Engineer: The target is a cyclase from Lysobacter sp., with this sequence: MHNEYIQVRYRVRDYARWRAVFDDDTVHQRKADVFVRHVLHDEKDPNQITLIAQIKNRAGPVSLSRRKNLDELIEKAGVLRDTVRYRWLGER

The starting minibinder is: MSEKEKRRAKLSFQVSFISTMLEGLERPGKKINDPEFHKKKAKLLKKVEKAEAVKGEDFTDEQLEEILASFEELFKFANANS

The two are predicted to dock like this:
Amino acid sequence: MHNEYIQVRYRVRDYARWRAVFDDDTVHQRKADVFVRHVLHDEKDPNQITLIAQIKNRAGPVSLSRRKNLDELIEKAGVLRDTVRYRWLGER
Amino acid sequence: MSEKEKRRAKLSFQVSFISTMLEGLERPGKKINDPEFHKKKAKLLKKVEKAEAVKGEDFTDEQLEEILASFEELFKFANANS
Repeated sequence: MHNEYIQVRYRVRDYARWRAVFDDDTVHQRKADVFVRHVLHDEKDPNQITLIAQIKNRAGPVSLSRRKNLDELIEKAGVLRDTVRYRWLGER
Repeated sequence: MSEKEKRRAKLSFQVSFISTMLEGLERPGKKINDPEFHKKKAKLLKKVEKAEAVKGEDFTDEQLEEILASFEELFKFANANS
């Protein structure tokens, strides 16, 4: 599993609120070998988030999804759960 | 948001994640030919489909945990046989 990329898109209630929680969580993502390379938002709607993440360990995203505090983090960040979409990306 | 709506949103989020991770196991160049894997995957997808049909209204946290545990087991099986 070398250089696999995934696009993660979702809507948040408030960008600044979300960004603070997201920045705080970066160290945990890195420990799971998930490296967010781009943090983007729609030019006309800053609450529509797009992340490009590099995954170097297939177990990493699964372990992050099973964290006991995940629901608390999602609520604190204001992520709208039913808007979360993923797409595997190719390089080339 | 009601408890029912919270369970529905949580289910939608987890299903989207599970579906994506399963897709990742069989990306181009990564084929799993083991019939037992596909049997387990089909069983898991039936559980997911049933959960989606009720949209979390009759689903408990225990039932969601069962789906997640089944996913983790399938994921480990795939890694051991890939």

Analyst: All structures and binding effects here are predicted, not measured, and could be wrong.

Engineer: Is the binder variant with F17->M, E23->F and K30->H a predicted upgrade or downgrade for binding?

Analyst: A large predicted downgrade. In the binder's first helix, F17 rests against target P61, V62, S65 and Y86, E23 touches target W88, and K30 sits near the like-charged target R58. The variant has no reliable placement on the target. Losing the broad aromatic ring may matter, but the substitutions can't be judged separately. We keep the starting design.

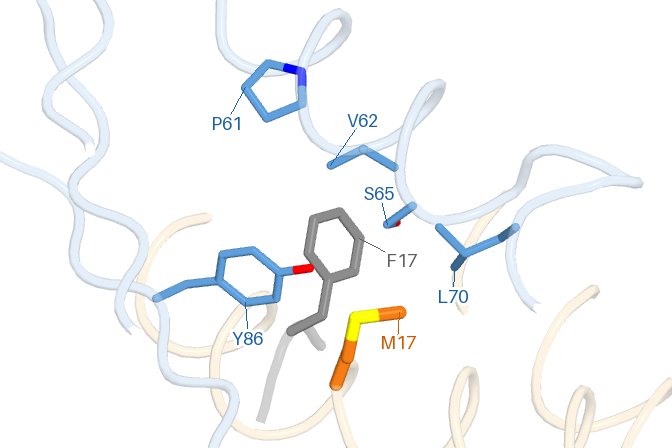
F17->M near target P61, V62, S65 and Y86, with the old side chain gray, the new one orange and target residues blue. Only one of the repeated predictions is pictured each time, with dashes for its possible hydrogen bonds; only those that persist from model to model count as bonds in the text.

Engineer: What verdict would you give T20->F, in the same helix?

Analyst: Neutral; predicted binding is about flat. Threonine touches Y86 and W88 on a target strand, and its backbone hydrogen-bonds to W88. Phenylalanine preserves all that and reaches target I6 and R87, but binder K10 loses its salt bridge with target D71. Gain and loss may cancel, and T20 stays.

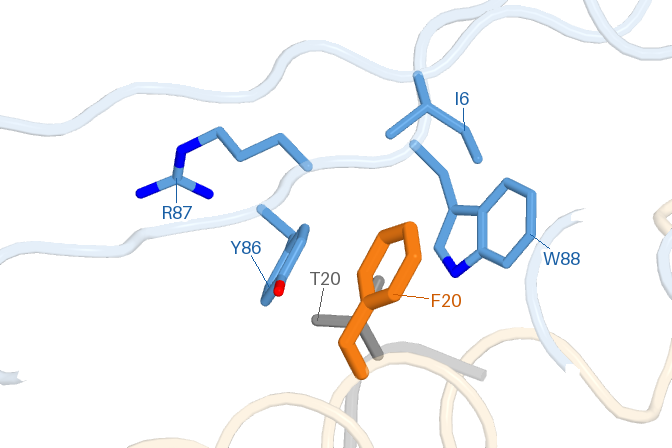
T20->F with target I6, Y86, R87 and W88.

Engineer: Does L68->D, in the binder's third helix, impair binding?

Analyst: Yes, binding is predicted to suffer. Leucine only grazes target R66, whereas aspartate forms a salt bridge with it. Binder T20 also gains a hydrogen bond to the target's Y86 backbone, and binder M21 meets target V62. These gains don't explain the decline, though stripping water from a new charge can be costly. L68 stays.

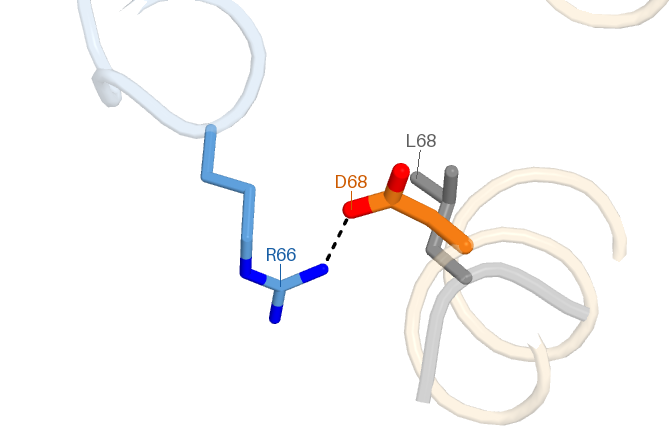
L68->D beside target R66.

Engineer: Is E23->L with G24->P and L25->I an upgrade or a downgrade?

Analyst: A steep downgrade in the prediction. In the first helix, E23 lies against target W88, G24 brushes it, and L25 brushes target R58. With the substitutions, no dependable complex emerges. Proline lacks the backbone hydrogen a helix needs, so it is a plausible culprit, but it isn't tested alone. We drop all three.

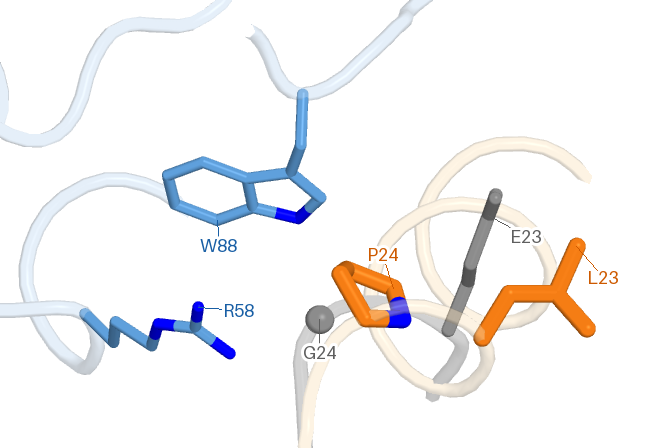
G24->P and E23->L with target R58 and W88.

Engineer: How would you judge R27->V?

Analyst: Unfavourable; predicted binding goes down. The long arginine, late in the first helix, lies against target W88, while valine touches target R58 instead. Elsewhere, binder S12 leaves target D82, binder S16 loses its hydrogen bond to the target's V84 backbone, and binder F75 leaves target V62. Arginine may help seat this pose, and it stays.

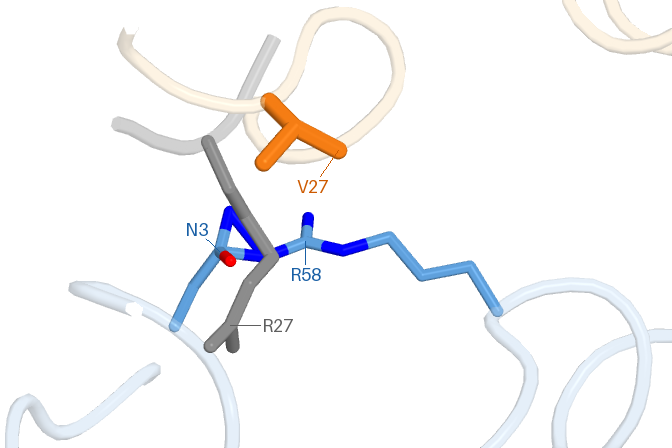
R27->V near target N3 and R58, with the old binder laid onto the new pose.

Engineer: Does K30->W impair binding?

Analyst: No; predicted binding is left roughly intact. Tryptophan removes the positive charge near target R58 and settles against that residue and target E4. Binder M21 gains target P61, but the salt bridge from binder K10 to target D71 disappears. That looks like an even trade, so K30 stays.

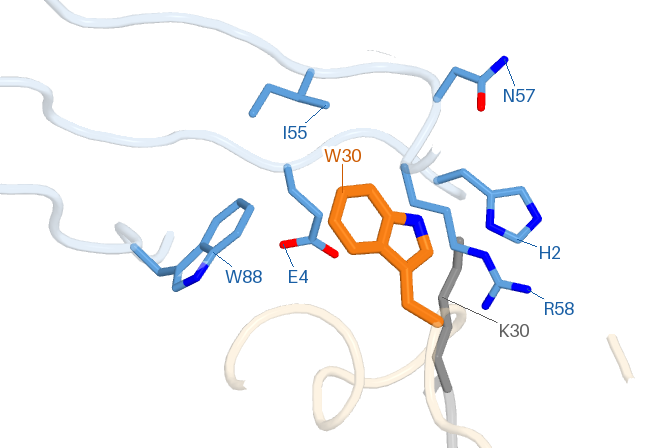
K30->W near target E4, R58 and W88, with the old binder laid onto the new pose.

Engineer: Is F75->M an upgrade or a downgrade?

Analyst: A predicted downgrade. From the third helix, the phenylalanine covers target R58, A59 and V62; methionine misses A59. Binder R27 gains a hydrogen bond to the target's L89 backbone, while binder S16 loses its bond to target V84. A flat, rigid ring probably fits this patch better than a flexible chain. The starting design is still the best design so far.

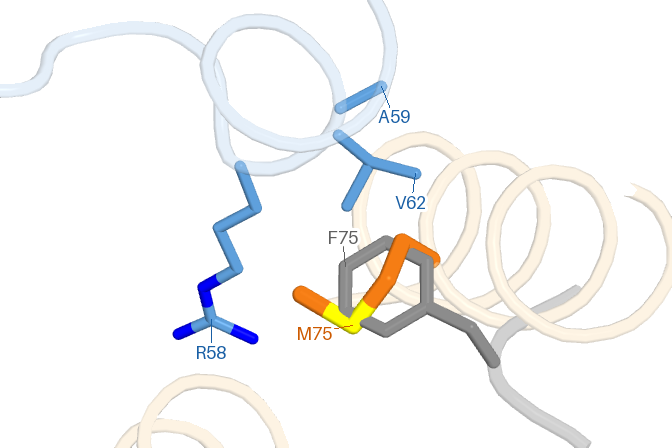
F75->M against target R58, A59 and V62.

Engineer: What is your verdict on E65->D?

Analyst: Strongly favourable; predicted binding rises a lot. This third-helix glutamate makes a salt bridge with target R66. The shorter aspartate hydrogen-bonds to R66 through its backbone instead, and sits near the like-charged target D71, which hardly explains a gain. However, binder L68 now meets target S65, and binder E72 meets target V62, so the helix may sit more snugly. This becomes the best design so far.

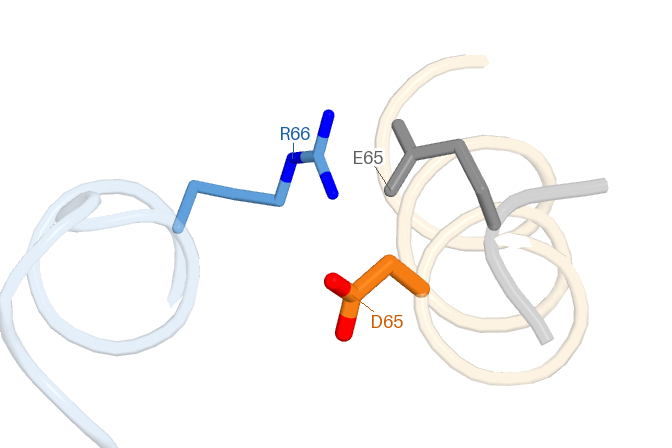
E65->D beside target R66.

Engineer: With D65 in place, does adding F13->Q, S16->A and P28->V impair binding?

Analyst: No, it greatly improves predicted binding. All are in the first helix. F13 touches target L70, I74, R81 and V84; glutamine retains R81 and V84 and hydrogen-bonds to R81 and Y86, suiting a partly polar site. Alanine gives up serine's bond to the target's V84 backbone but still touches Y86. Valine reaches target R58, whereas proline has no lasting contact.

Engineer: Does anything else shift?

Analyst: Binder A9 meets target D82, binder K10 meets target R81, and binder T20 hydrogen-bonds to the target's Y86 backbone. Binder D65 loses its backbone bond to target R66 but escapes target D71, and binder E72 packs less against R66. No single substitution can take the credit. All three join D65 in the best design so far.

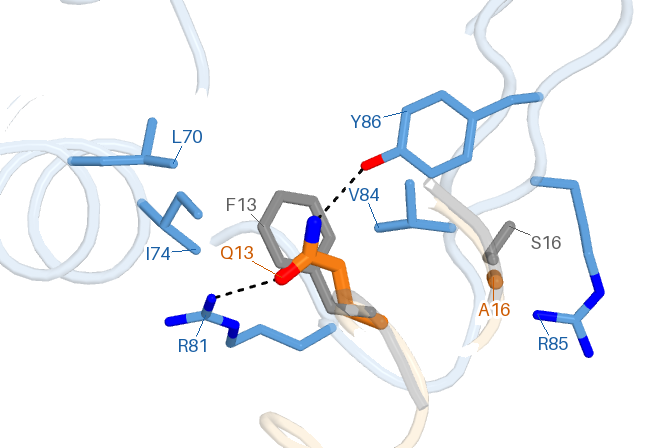
F13->Q and S16->A with target L70, I74, R81, V84 and Y86.

Engineer: Is K31->R an upgrade or a downgrade on that design?

Analyst: Neither; a sideways move in the prediction. Both residues are positive, and neither holds a contact with the target from this first-helix position. K31 stays.

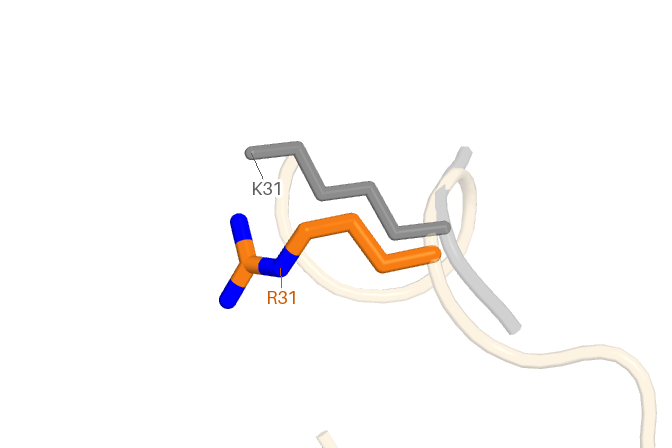
K31->R, with no target residue close enough to be drawn.

Engineer: What verdict would you give F17->M with F75->H and K76->Y?

Analyst: Very unfavourable; predicted binding falls sharply. Binder F17 and F75 both touch the target helix around V62, and binder K76 touches target A59. The variant finds no convincing fit. Replacing both phenylalanines may undermine the hydrophobic centre, though the blame can't be divided. None is kept.

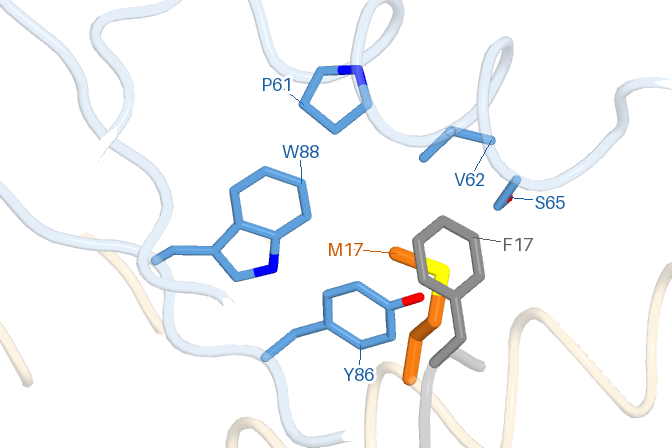
F17->M with target P61, V62, S65, Y86 and W88.

Engineer: Does Q13->E with M21->R and A69->L impair binding?

Analyst: Yes, predicted binding is badly impaired. Binder Q13 hydrogen-bonds to target R81 and Y86, M21 lies against target V62 and W88, and A69, in the third helix, skims target R66. The variant's position is uncertain, so its contacts are unknown. Arginine could be putting a charge on a greasy patch, but that is a guess. We discard the set.

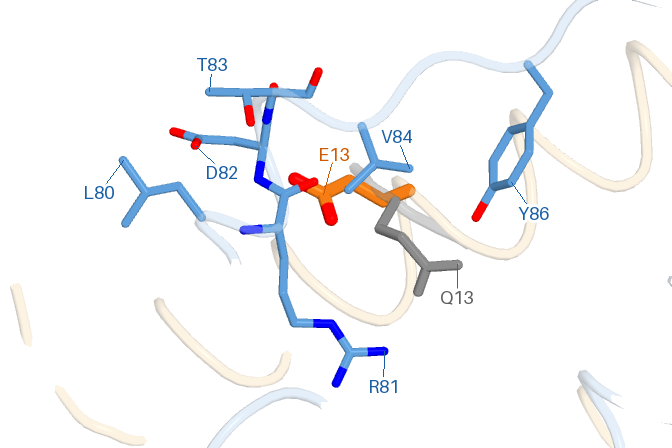
Q13->E near target R81, D82, V84 and Y86, with the variant laid onto the earlier design's pose.

Engineer: Is Q13->E with A69->H and F75->H an upgrade or a downgrade?

Analyst: A large predicted downgrade, again without a trustworthy pose. Glutamate can't donate hydrogen bonds as glutamine does, and brings negative charge near target D82. Histidine is more polar than F75 and bulkier than A69. Any of these could matter, since none is tried alone. The best design so far stands.

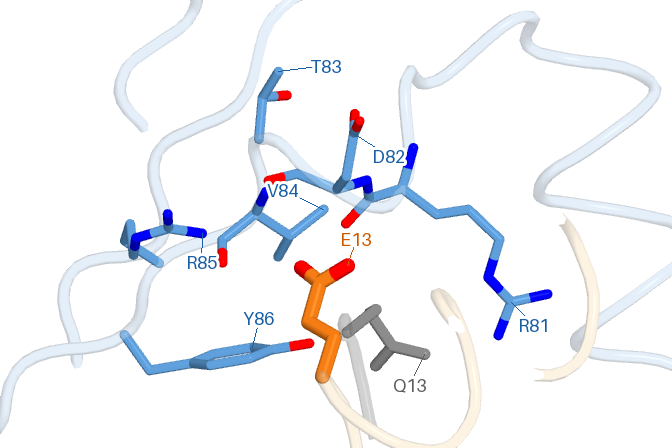
Q13->E near target R81, D82 and Y86, with the variant laid onto the earlier design's pose.

Engineer: How would you judge A9->K?

Analyst: Very unfavourable; predicted binding drops steeply. This first-helix alanine sits against target D82. Lysine might seem a natural partner for that acid, yet the variant has no reliable placement. It may be too long for the space, or repelled by target R81. A9 stays.

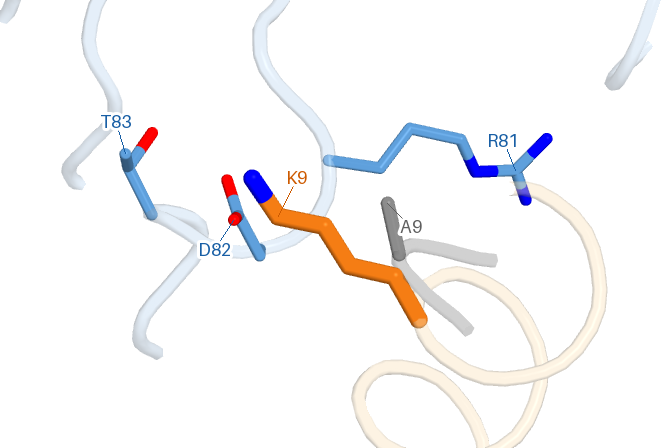
A9->K near target R81, D82 and T83, with the variant laid onto the earlier design's pose.

Engineer: Does R27->V impair binding in the current design?

Analyst: No; this time predicted binding is about intact. Binder R27 now sits near the like-charged target R58 rather than on W88, and valine only brushes R58. The earlier penalty may have depended on packing that is already gone. With no clear gain, R27 stays.

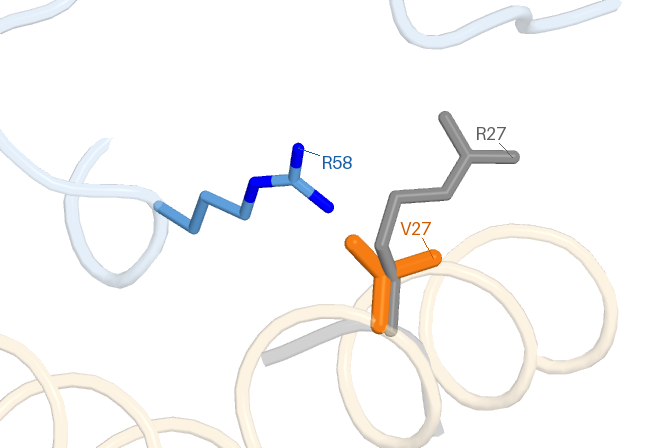
R27->V beside target R58.

Engineer: Is L68->M an upgrade or a downgrade?

Analyst: Neither; predicted binding hardly moves. Binder L68 now rests against target V62, S65 and R66, and methionine retains V62 and R66. A similarly sized hydrophobic chain seems to serve here, where aspartate earlier did not. L68 stays.

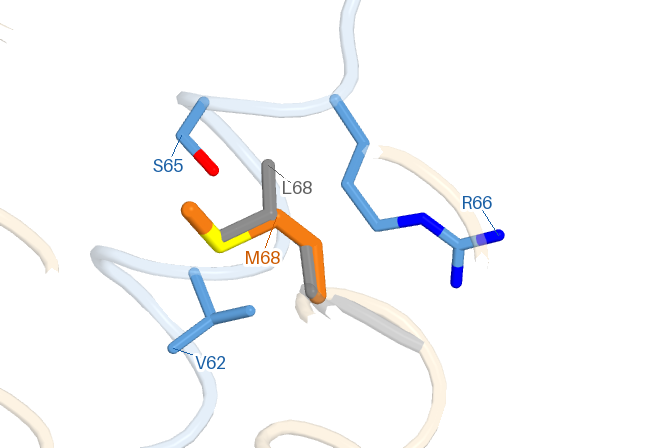
L68->M with target V62, S65 and R66.

Engineer: Which design is best overall?

Analyst: The one carrying E65->D, F13->Q, S16->A and P28->V. It is predicted to bind far better than the start, with a confidently modelled interface: MSEKEKRRAKLSQQVAFISTMLEGLERVGKKINDPEFHKKKAKLLKKVEKAEAVKGEDFTDEQLDEILASFEELFKFANANS

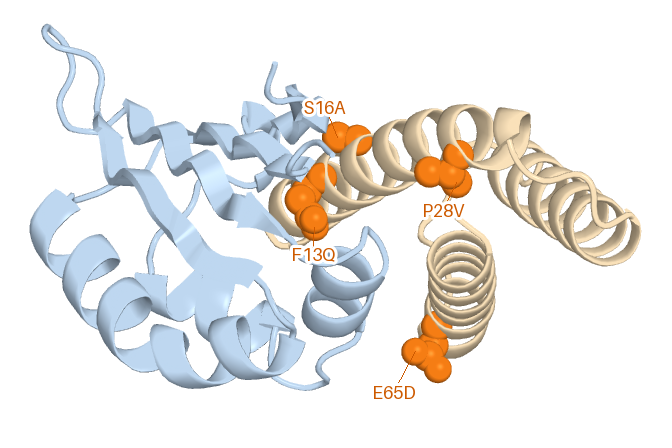
The whole final complex, with the target pale blue, the binder pale orange and side chains that differ from the start as orange spheres.

Engineer: What does this target want from a binder?

Analyst: The predictions favor hydrophobic cover for the target's V62 helix and neighbouring Y86 and W88. Binder F17, M21, L68, F71 and F75 supply it, with the most direct evidence for a ring at 75 and a nonpolar chain at 68. Binder T20 hydrogen-bonds along the target's Y86 to W88 strand.

Around that centre, they favor a small residue at binder position 9 and, as a set, neutral polar Q13, small A16 and nonpolar V28. In the final model, binder K10 pairs with target D71, and binder D65 and E72 pair with target R66, the shorter acid being preferred at 65.

The predictions argue against lysine at 9, aspartate at 68 and methionine at 75. Methionine at 17, proline at 24, glutamate at 13, arginine at 21 and histidine at 75 are also suspect, though they only appear in combinations. Extra contacts or an apparent charge match don't by themselves ensure better predicted binding.